Single-residue mutations at the predicted interface of an antibody Fv and a DUF3240 domain-containing protein

The target was a DUF3240 domain-containing protein from Pseudomonadota, possibly one domain of a longer chain. The binder was an antibody Fv, a paired VH and VL. Both the structures and the outcomes reported here are computed, not measured, so every statement about binding rests on prediction alone.

Target sequence: MADFCLTLICPPTVEEKLLDVLLANAGSEVFTSTPTHSHGSGQQRLSATEQVMGRSRAMQVSVLLTTEELEQLRALLQRDFAGTGVRYWATPLALDGEFA

Starting design, VH and VL: VH: EVQLVESGGVLVKPGGSLKLSCAASGFTSRNFLDSWVRQTPEKRLEWVATIYEPLGRIYYTDDVKGRFTVSRDNARNNLFLQMSHLRSEDTGIYYCSRWVIKTKLFFWGRGTTLTVSS VL: DIQMTQSPTSLSVSVGETVTITCRISENVYNALAWYQQKEGKSPQLLVYAASNLADGVPSRFSGSGSGTQYSLKINSLQSEDFGNYYCQHYGLHPWTFGGGTKVEIK

Residues are numbered sequentially along each chain. In the starting model, the binder sat on a target helix running from E16 to N25, the loop that follows it (A26 to E29), and the nearby strand residues F31 and S33. On the VH side, L33, Y52 and W99 met target L23, with W99 also against A24, while L55 covered L19, F31 and S33. Acidic target residues surrounded this greasy patch: VH R57 formed a salt bridge with E16, and VH R30 formed one with E98. VH K102 lay against S28. On the VL side, Y30 contacted L76 and D80, and H94 met D20. Each trial below changed one binder residue in the template, meaning the best design up to that point.

Trial 1. The mutation was VL G92V, in CDR-L3. G92 has no side chain, and in the template it made only slight contact with target D20, V21 and A24. The binder bearing G92V was predicted to engage the target less tightly than the template, which was retained. No reliable arrangement of the complex emerged for the variant, so there were no new contacts to compare. Valine adds bulk where there was none, and crowding against the helix is a plausible reason.

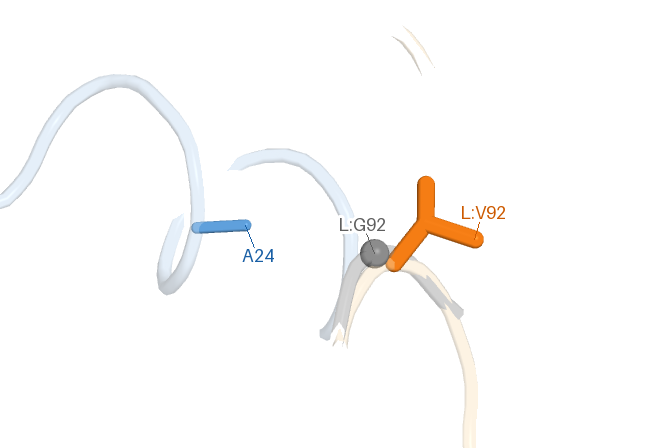
VL G92V laid onto the earlier design's pose, with the old side chain in gray, the new one in orange and target residue A24 in blue. The close-ups each come from a single predicted structure, whose polar contacts are dashed; the description keeps to bonds found in a majority of the models.

Trial 2. The mutation was VH Y52F, in CDR-H2, which removes a hydroxyl group and keeps the ring. Y52 rested against target L23. The predicted effect on binding was close to none, and the template stayed as it was. F52 kept the contact with L23. Elsewhere, the VH N31 side chain gained a hydrogen bond to the backbone of target E29, and VH K102 moved from S28 to E29. The result suggests that the ring matters more here than the hydroxyl.

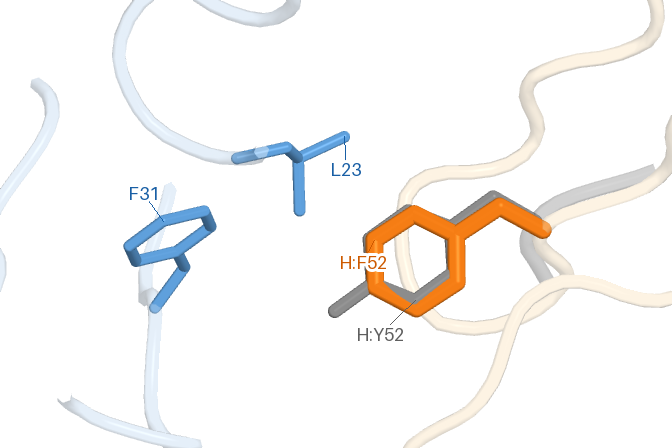
VH Y52F beside target residues L23 and F31.

Trial 3. The mutation was VH I101A, in CDR-H3, which trims a branched greasy side chain to a methyl group. I101 had only light contact with target L23 and G27. In the I101A variant, recognition of the target was predicted to be improved over the template, so I101A was carried forward. A101 touched the same two residues just as lightly. The gains lay elsewhere: VH K104 against N25, VL Y30 against K17, and a hydrogen bond from VL N28 to D80. VH L55 lost its contact with S33. The smaller side chain may have let the surrounding loops settle closer, though the contacts at position 101 do not show this directly.

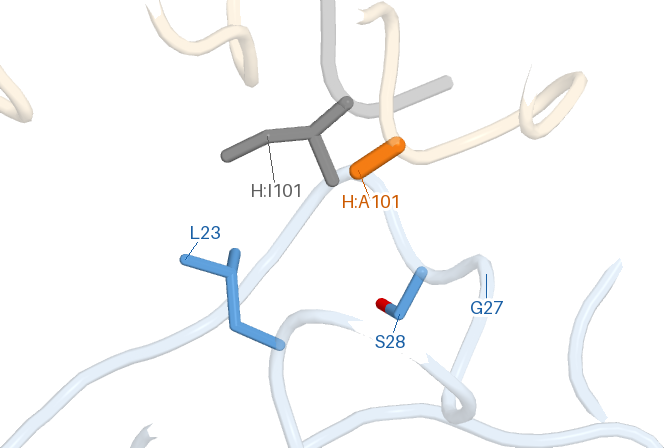
VH I101A beside target residues L23, G27 and S28.

Trial 4. The mutation was VL L93V, in CDR-L3. L93 lay against target K17, in contact with the greasy part of that long side chain. The binder bearing L93V was predicted to engage the target far less tightly than the template, and the mutation was dropped. V93 made only slight contact with K17 and D20. The salt bridge between VH R57 and D20 disappeared, as did the hydrogen bond from the VL Y30 backbone to N25. The weakened contact with K17 probably contributed, but the losses extended well beyond position 93.

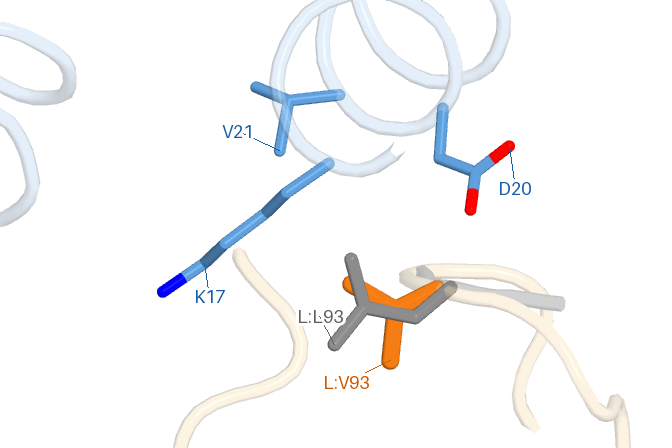
VL L93V beside target residues K17, D20 and V21.

Trial 5. The mutation was VH K104Q, in CDR-H3, exchanging a long charged side chain for a shorter neutral one. The K104 side chain lay against target N25 and hydrogen-bonded to its backbone. The predicted effect on binding was strongly unfavorable, and the template was kept. No dependable placement of the complex was obtained, so the fate of the N25 contact is unknown. Glutamine can still form hydrogen bonds, so its shorter reach or missing charge may be to blame.

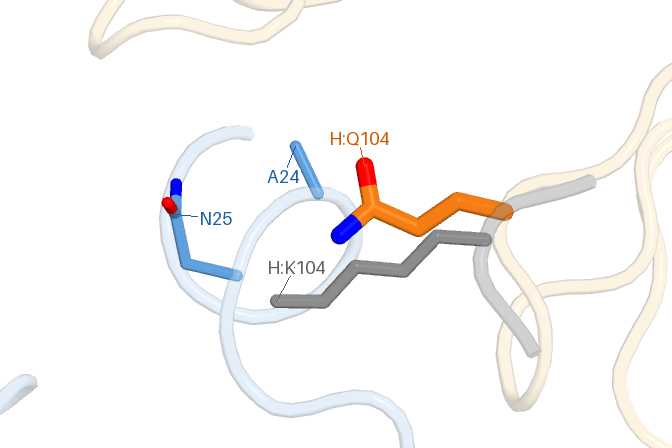
VH K104Q beside target residues A24 and N25.

Trial 6. The mutation was VL L93M, which keeps a greasy side chain of similar size but makes it unbranched and more flexible. The residue replaced was again L93, resting on target K17. In the L93M variant, recognition of the target was predicted to be far poorer than in the template, which stood unchanged. The complex had no trustworthy arrangement, so the contacts cannot explain the drop. Greasy character and size alone were evidently not enough at this position.

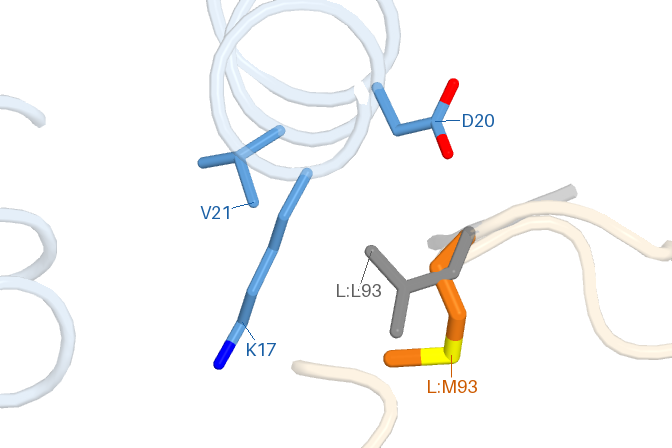
VL L93M beside target residues K17, D20 and V21.

Trial 7. The mutation was VH R30Y, in CDR-H1, replacing a positive charge with a neutral aromatic ring. R30 formed a salt bridge with target E98. The binder bearing R30Y was predicted to engage the target about as tightly as the template, and the mutation was not adopted. Y30 in VH still reached E98, now through a hydrogen bond and direct contact. This probably made up for the lost charge pairing.

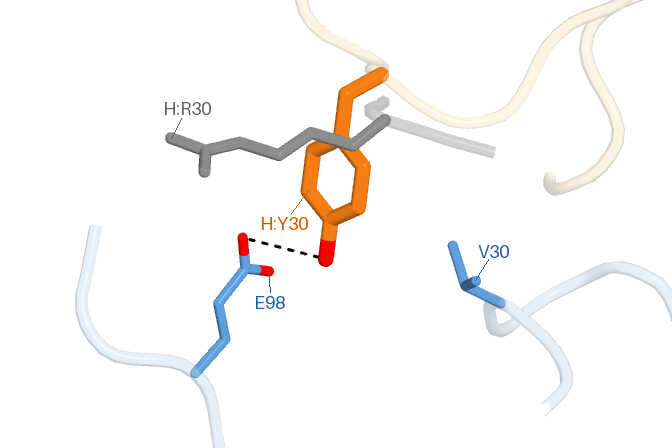
VH R30Y beside target residues V30 and E98.

Trial 8. The mutation was VL G92R, placing a long, charged side chain where glycine had only brushed target D20, V21 and A24. The predicted effect on binding was strongly unfavorable, and the template remained in place. As with G92V, no reliable arrangement was found. An arginine might have been expected to pair with nearby D20, but the bulk that comes with it is a likely problem, in line with the valine result.

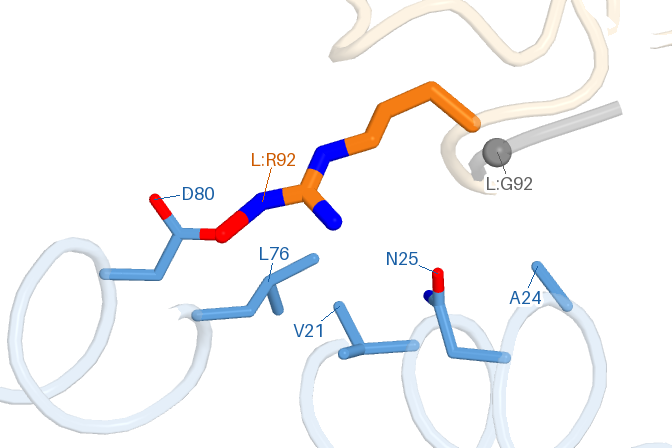
VL G92R beside target residues V21, A24, N25, L76 and D80.

Trial 9. The mutation was VL N28G, in CDR-L1, which removes the side chain. N28 made a hydrogen bond to target D80. In the N28G variant, recognition of the target was predicted to be far poorer than in the template, and the mutation was set aside. G28 had no lasting contact with the target. VH K104 lost its contact with N25, while VL Y30 lost both K17 and its backbone hydrogen bond to N25. A new hydrogen bond from VH Y59 to E16 did not compensate. Losing the polar partner for D80 is a likely part of the cause, and glycine's added flexibility may be another.

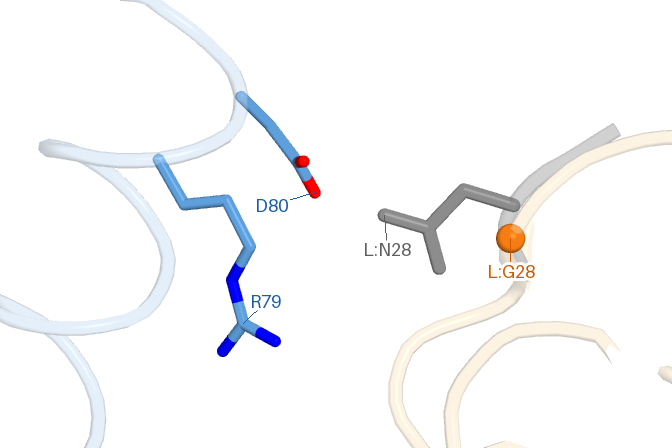
VL N28G beside target residues R79 and D80.

Trial 10. The mutation was VH L55Y, in CDR-H2, introducing a larger side chain with a hydroxyl group. L55 sat against target L19 and F31. The binder bearing L55Y was predicted to engage the target less tightly than the template, which was kept. Y55 contacted F31 and T32 and hydrogen-bonded to the backbone of F31, but it gave up L19. The VL Y30 backbone also lost its hydrogen bond to N25. The new polar contact apparently did not repay the lost greasy one.

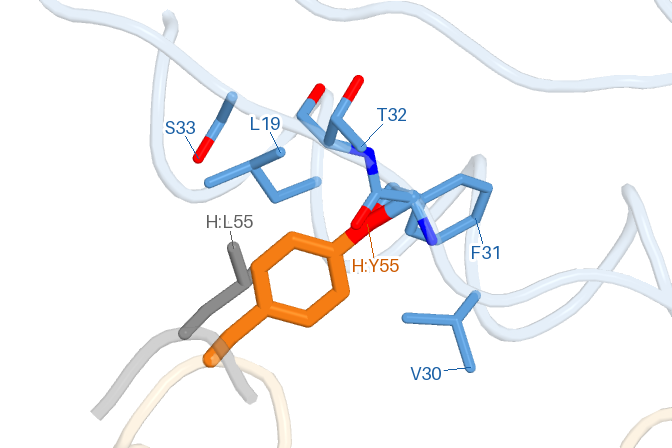
VH L55Y beside target residues L19, V30, F31, T32 and S33.

Trial 11. The mutation was VH W99F, in CDR-H3, replacing a large aromatic side chain with a smaller one. W99 covered target L23 and A24. The predicted effect on binding was favorable, and W99F joined I101A in the template. F99 kept A24 but no longer covered L23. VH Y52 gained contact with F31, while VL Y30 lost its hydrogen bonds to D80 and, through its backbone, to N25. This tally does not clearly explain the gain; a smaller ring may simply fit better against the small A24.

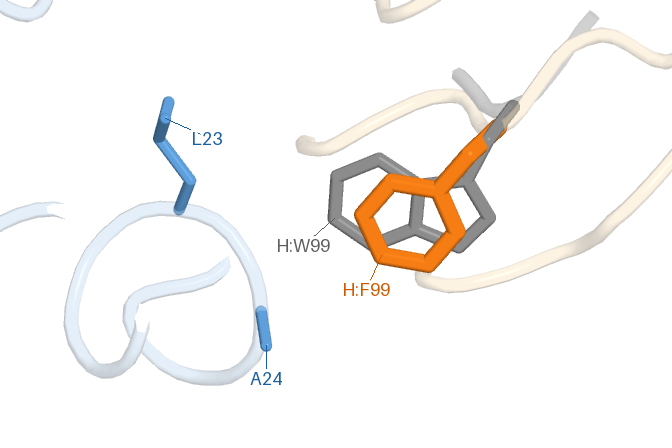
VH W99F beside target residues L23 and A24.

Trial 12. The mutation was VL L93P, giving a compact, rigid residue at the position that contacts target K17. In the L93P variant, recognition of the target was predicted to be improved over the template, and L93P was carried forward with I101A and W99F. P93 kept the contact with K17, and the VL Y30 backbone regained its hydrogen bond to N25. In exchange, the Y30 side chain lost a hydrogen bond to K17, and VH Y52 lost F31. Proline's rigidity may hold the loop in a suitable shape, which would also fit the poor results with valine and methionine.

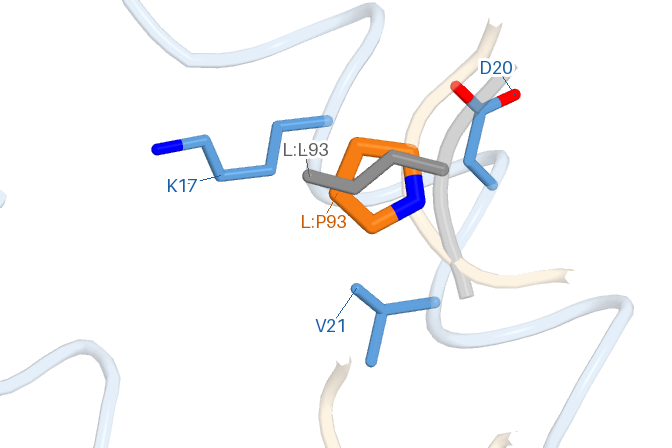
VL L93P beside target residues K17, D20 and V21.

Trial 13. The mutation was VH N31K, in CDR-H1, adding a positive charge near target E29. The N31 side chain hydrogen-bonded to the backbone of S28 and lay against E29. The binder bearing N31K was predicted to engage the target less tightly than the template, which did not change. K31 still touched E29 but lost the bond to S28, and the VH R30 backbone lost its hydrogen bond to E29. VH L55 gained F31, and VH Y59 gained a hydrogen bond to D20. The added charge seemingly did not replace what the asparagine had provided.

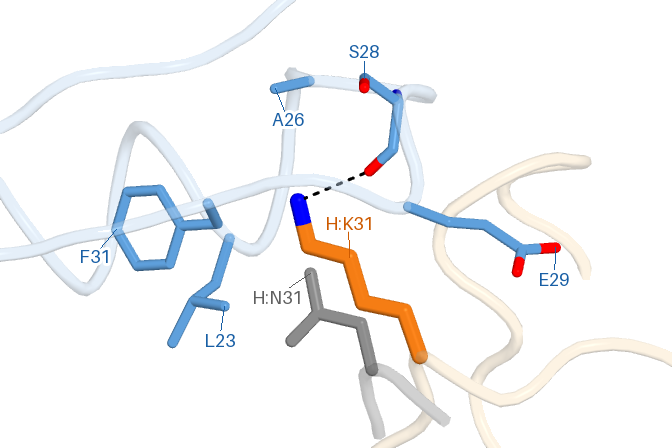
VH N31K beside target residues L23, A26, S28, E29 and F31.

Trial 14. The mutation was VH Y52L, replacing the aromatic ring with a smaller, branched greasy side chain. Y52 rested against target L23. The predicted effect on binding was unfavorable, and the mutation was not kept. L52 had no lasting contact with the target, despite new contacts from VH L55 to F31 and VH R57 to E16, and a hydrogen bond from VL Y30 to K17. Together with the Y52F result, this suggests that an aromatic ring is needed to cover L23 from here.

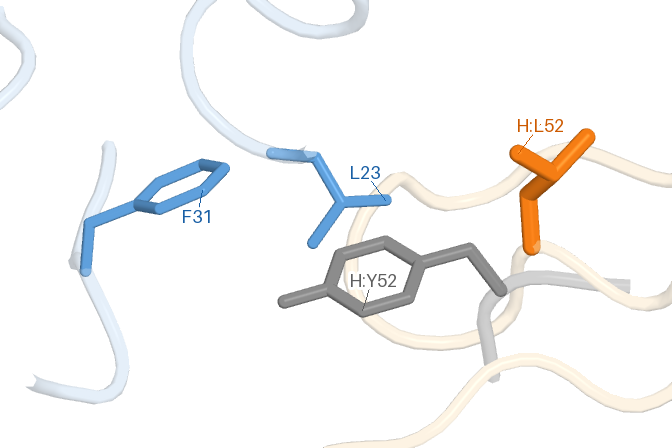
VH Y52L beside target residues L23 and F31.

Trial 15. The mutation was VH Y59W, in CDR-H2, enlarging an aromatic side chain. Y59 made only slight contact with target D20. In the Y59W variant, recognition of the target was predicted to be about equal to that of the template, so the mutation was not adopted. W59 touched D20 just as lightly, which fits a position at the margin of the interface.

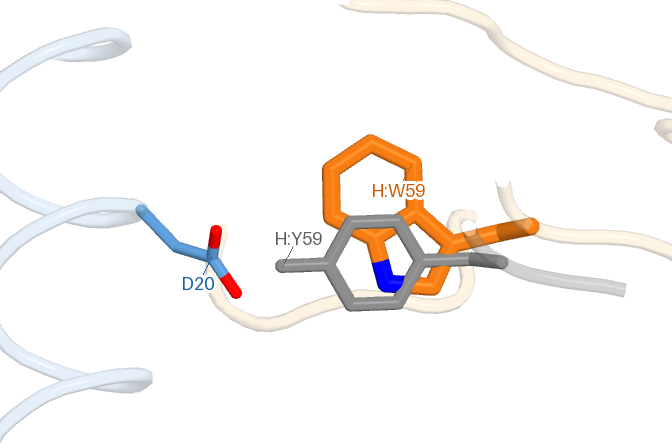
VH Y59W beside target residue D20.

The best design overall was therefore the template from trial 12, carrying VH I101A, VH W99F and VL L93P. It was predicted to bind far better than the starting design, and its modelled interface was well defined. VL Y30 now contacted K17, V21, L76, D80 and F81, and VH R57 formed a salt bridge with D20.

Final design, VH and VL: VH: EVQLVESGGVLVKPGGSLKLSCAASGFTSRNFLDSWVRQTPEKRLEWVATIYEPLGRIYYTDDVKGRFTVSRDNARNNLFLQMSHLRSEDTGIYYCSRFVAKTKLFFWGRGTTLTVSS VL: DIQMTQSPTSLSVSVGETVTITCRISENVYNALAWYQQKEGKSPQLLVYAASNLADGVPSRFSGSGSGTQYSLKINSLQSEDFGNYYCQHYGPHPWTFGGGTKVEIK

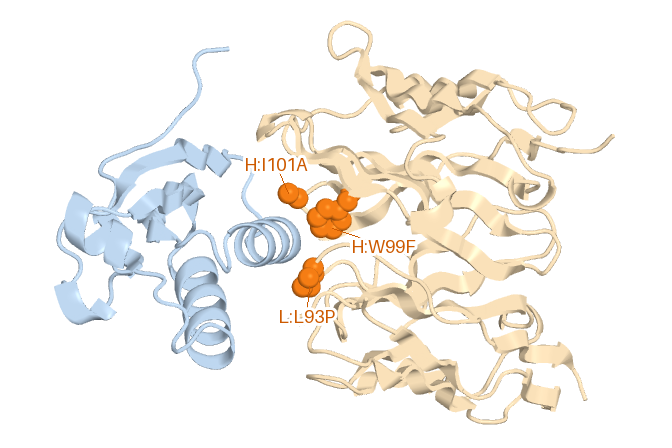
The whole final complex, with the target in pale blue, the binder in pale orange and the side chains that differ from the starting design shown as orange spheres.

Taken together, the predictions favor a binder that covers the target's helix with modest greasy and aromatic side chains and meets its polar rim with well-placed partners. At VH 52 they favor an aromatic ring over L23, with or without a hydroxyl. At VH 55 they favor leucine on L19 over tyrosine. In CDR-H3 they favor phenylalanine over tryptophan at 99 and alanine over isoleucine at 101, so added bulk is best avoided there. VH K104 appears important beside N25, and glutamine is a poor substitute. VH N31 is favored over lysine near S28 and E29, even though E29 is acidic. VH 30 accepts either arginine or tyrosine opposite E98, and VH 59 tolerates tyrosine or tryptophan. In VL, the predictions favor asparagine at 28, where it can bond to D80, and glycine at 92, where both larger side chains did poorly. At VL 93 they favor proline against K17 over leucine, valine or methionine, though why remains uncertain. VH R57, VL Y30 and VL H94 also make prominent contacts in the final model, but they were never varied, so their importance is only inferred.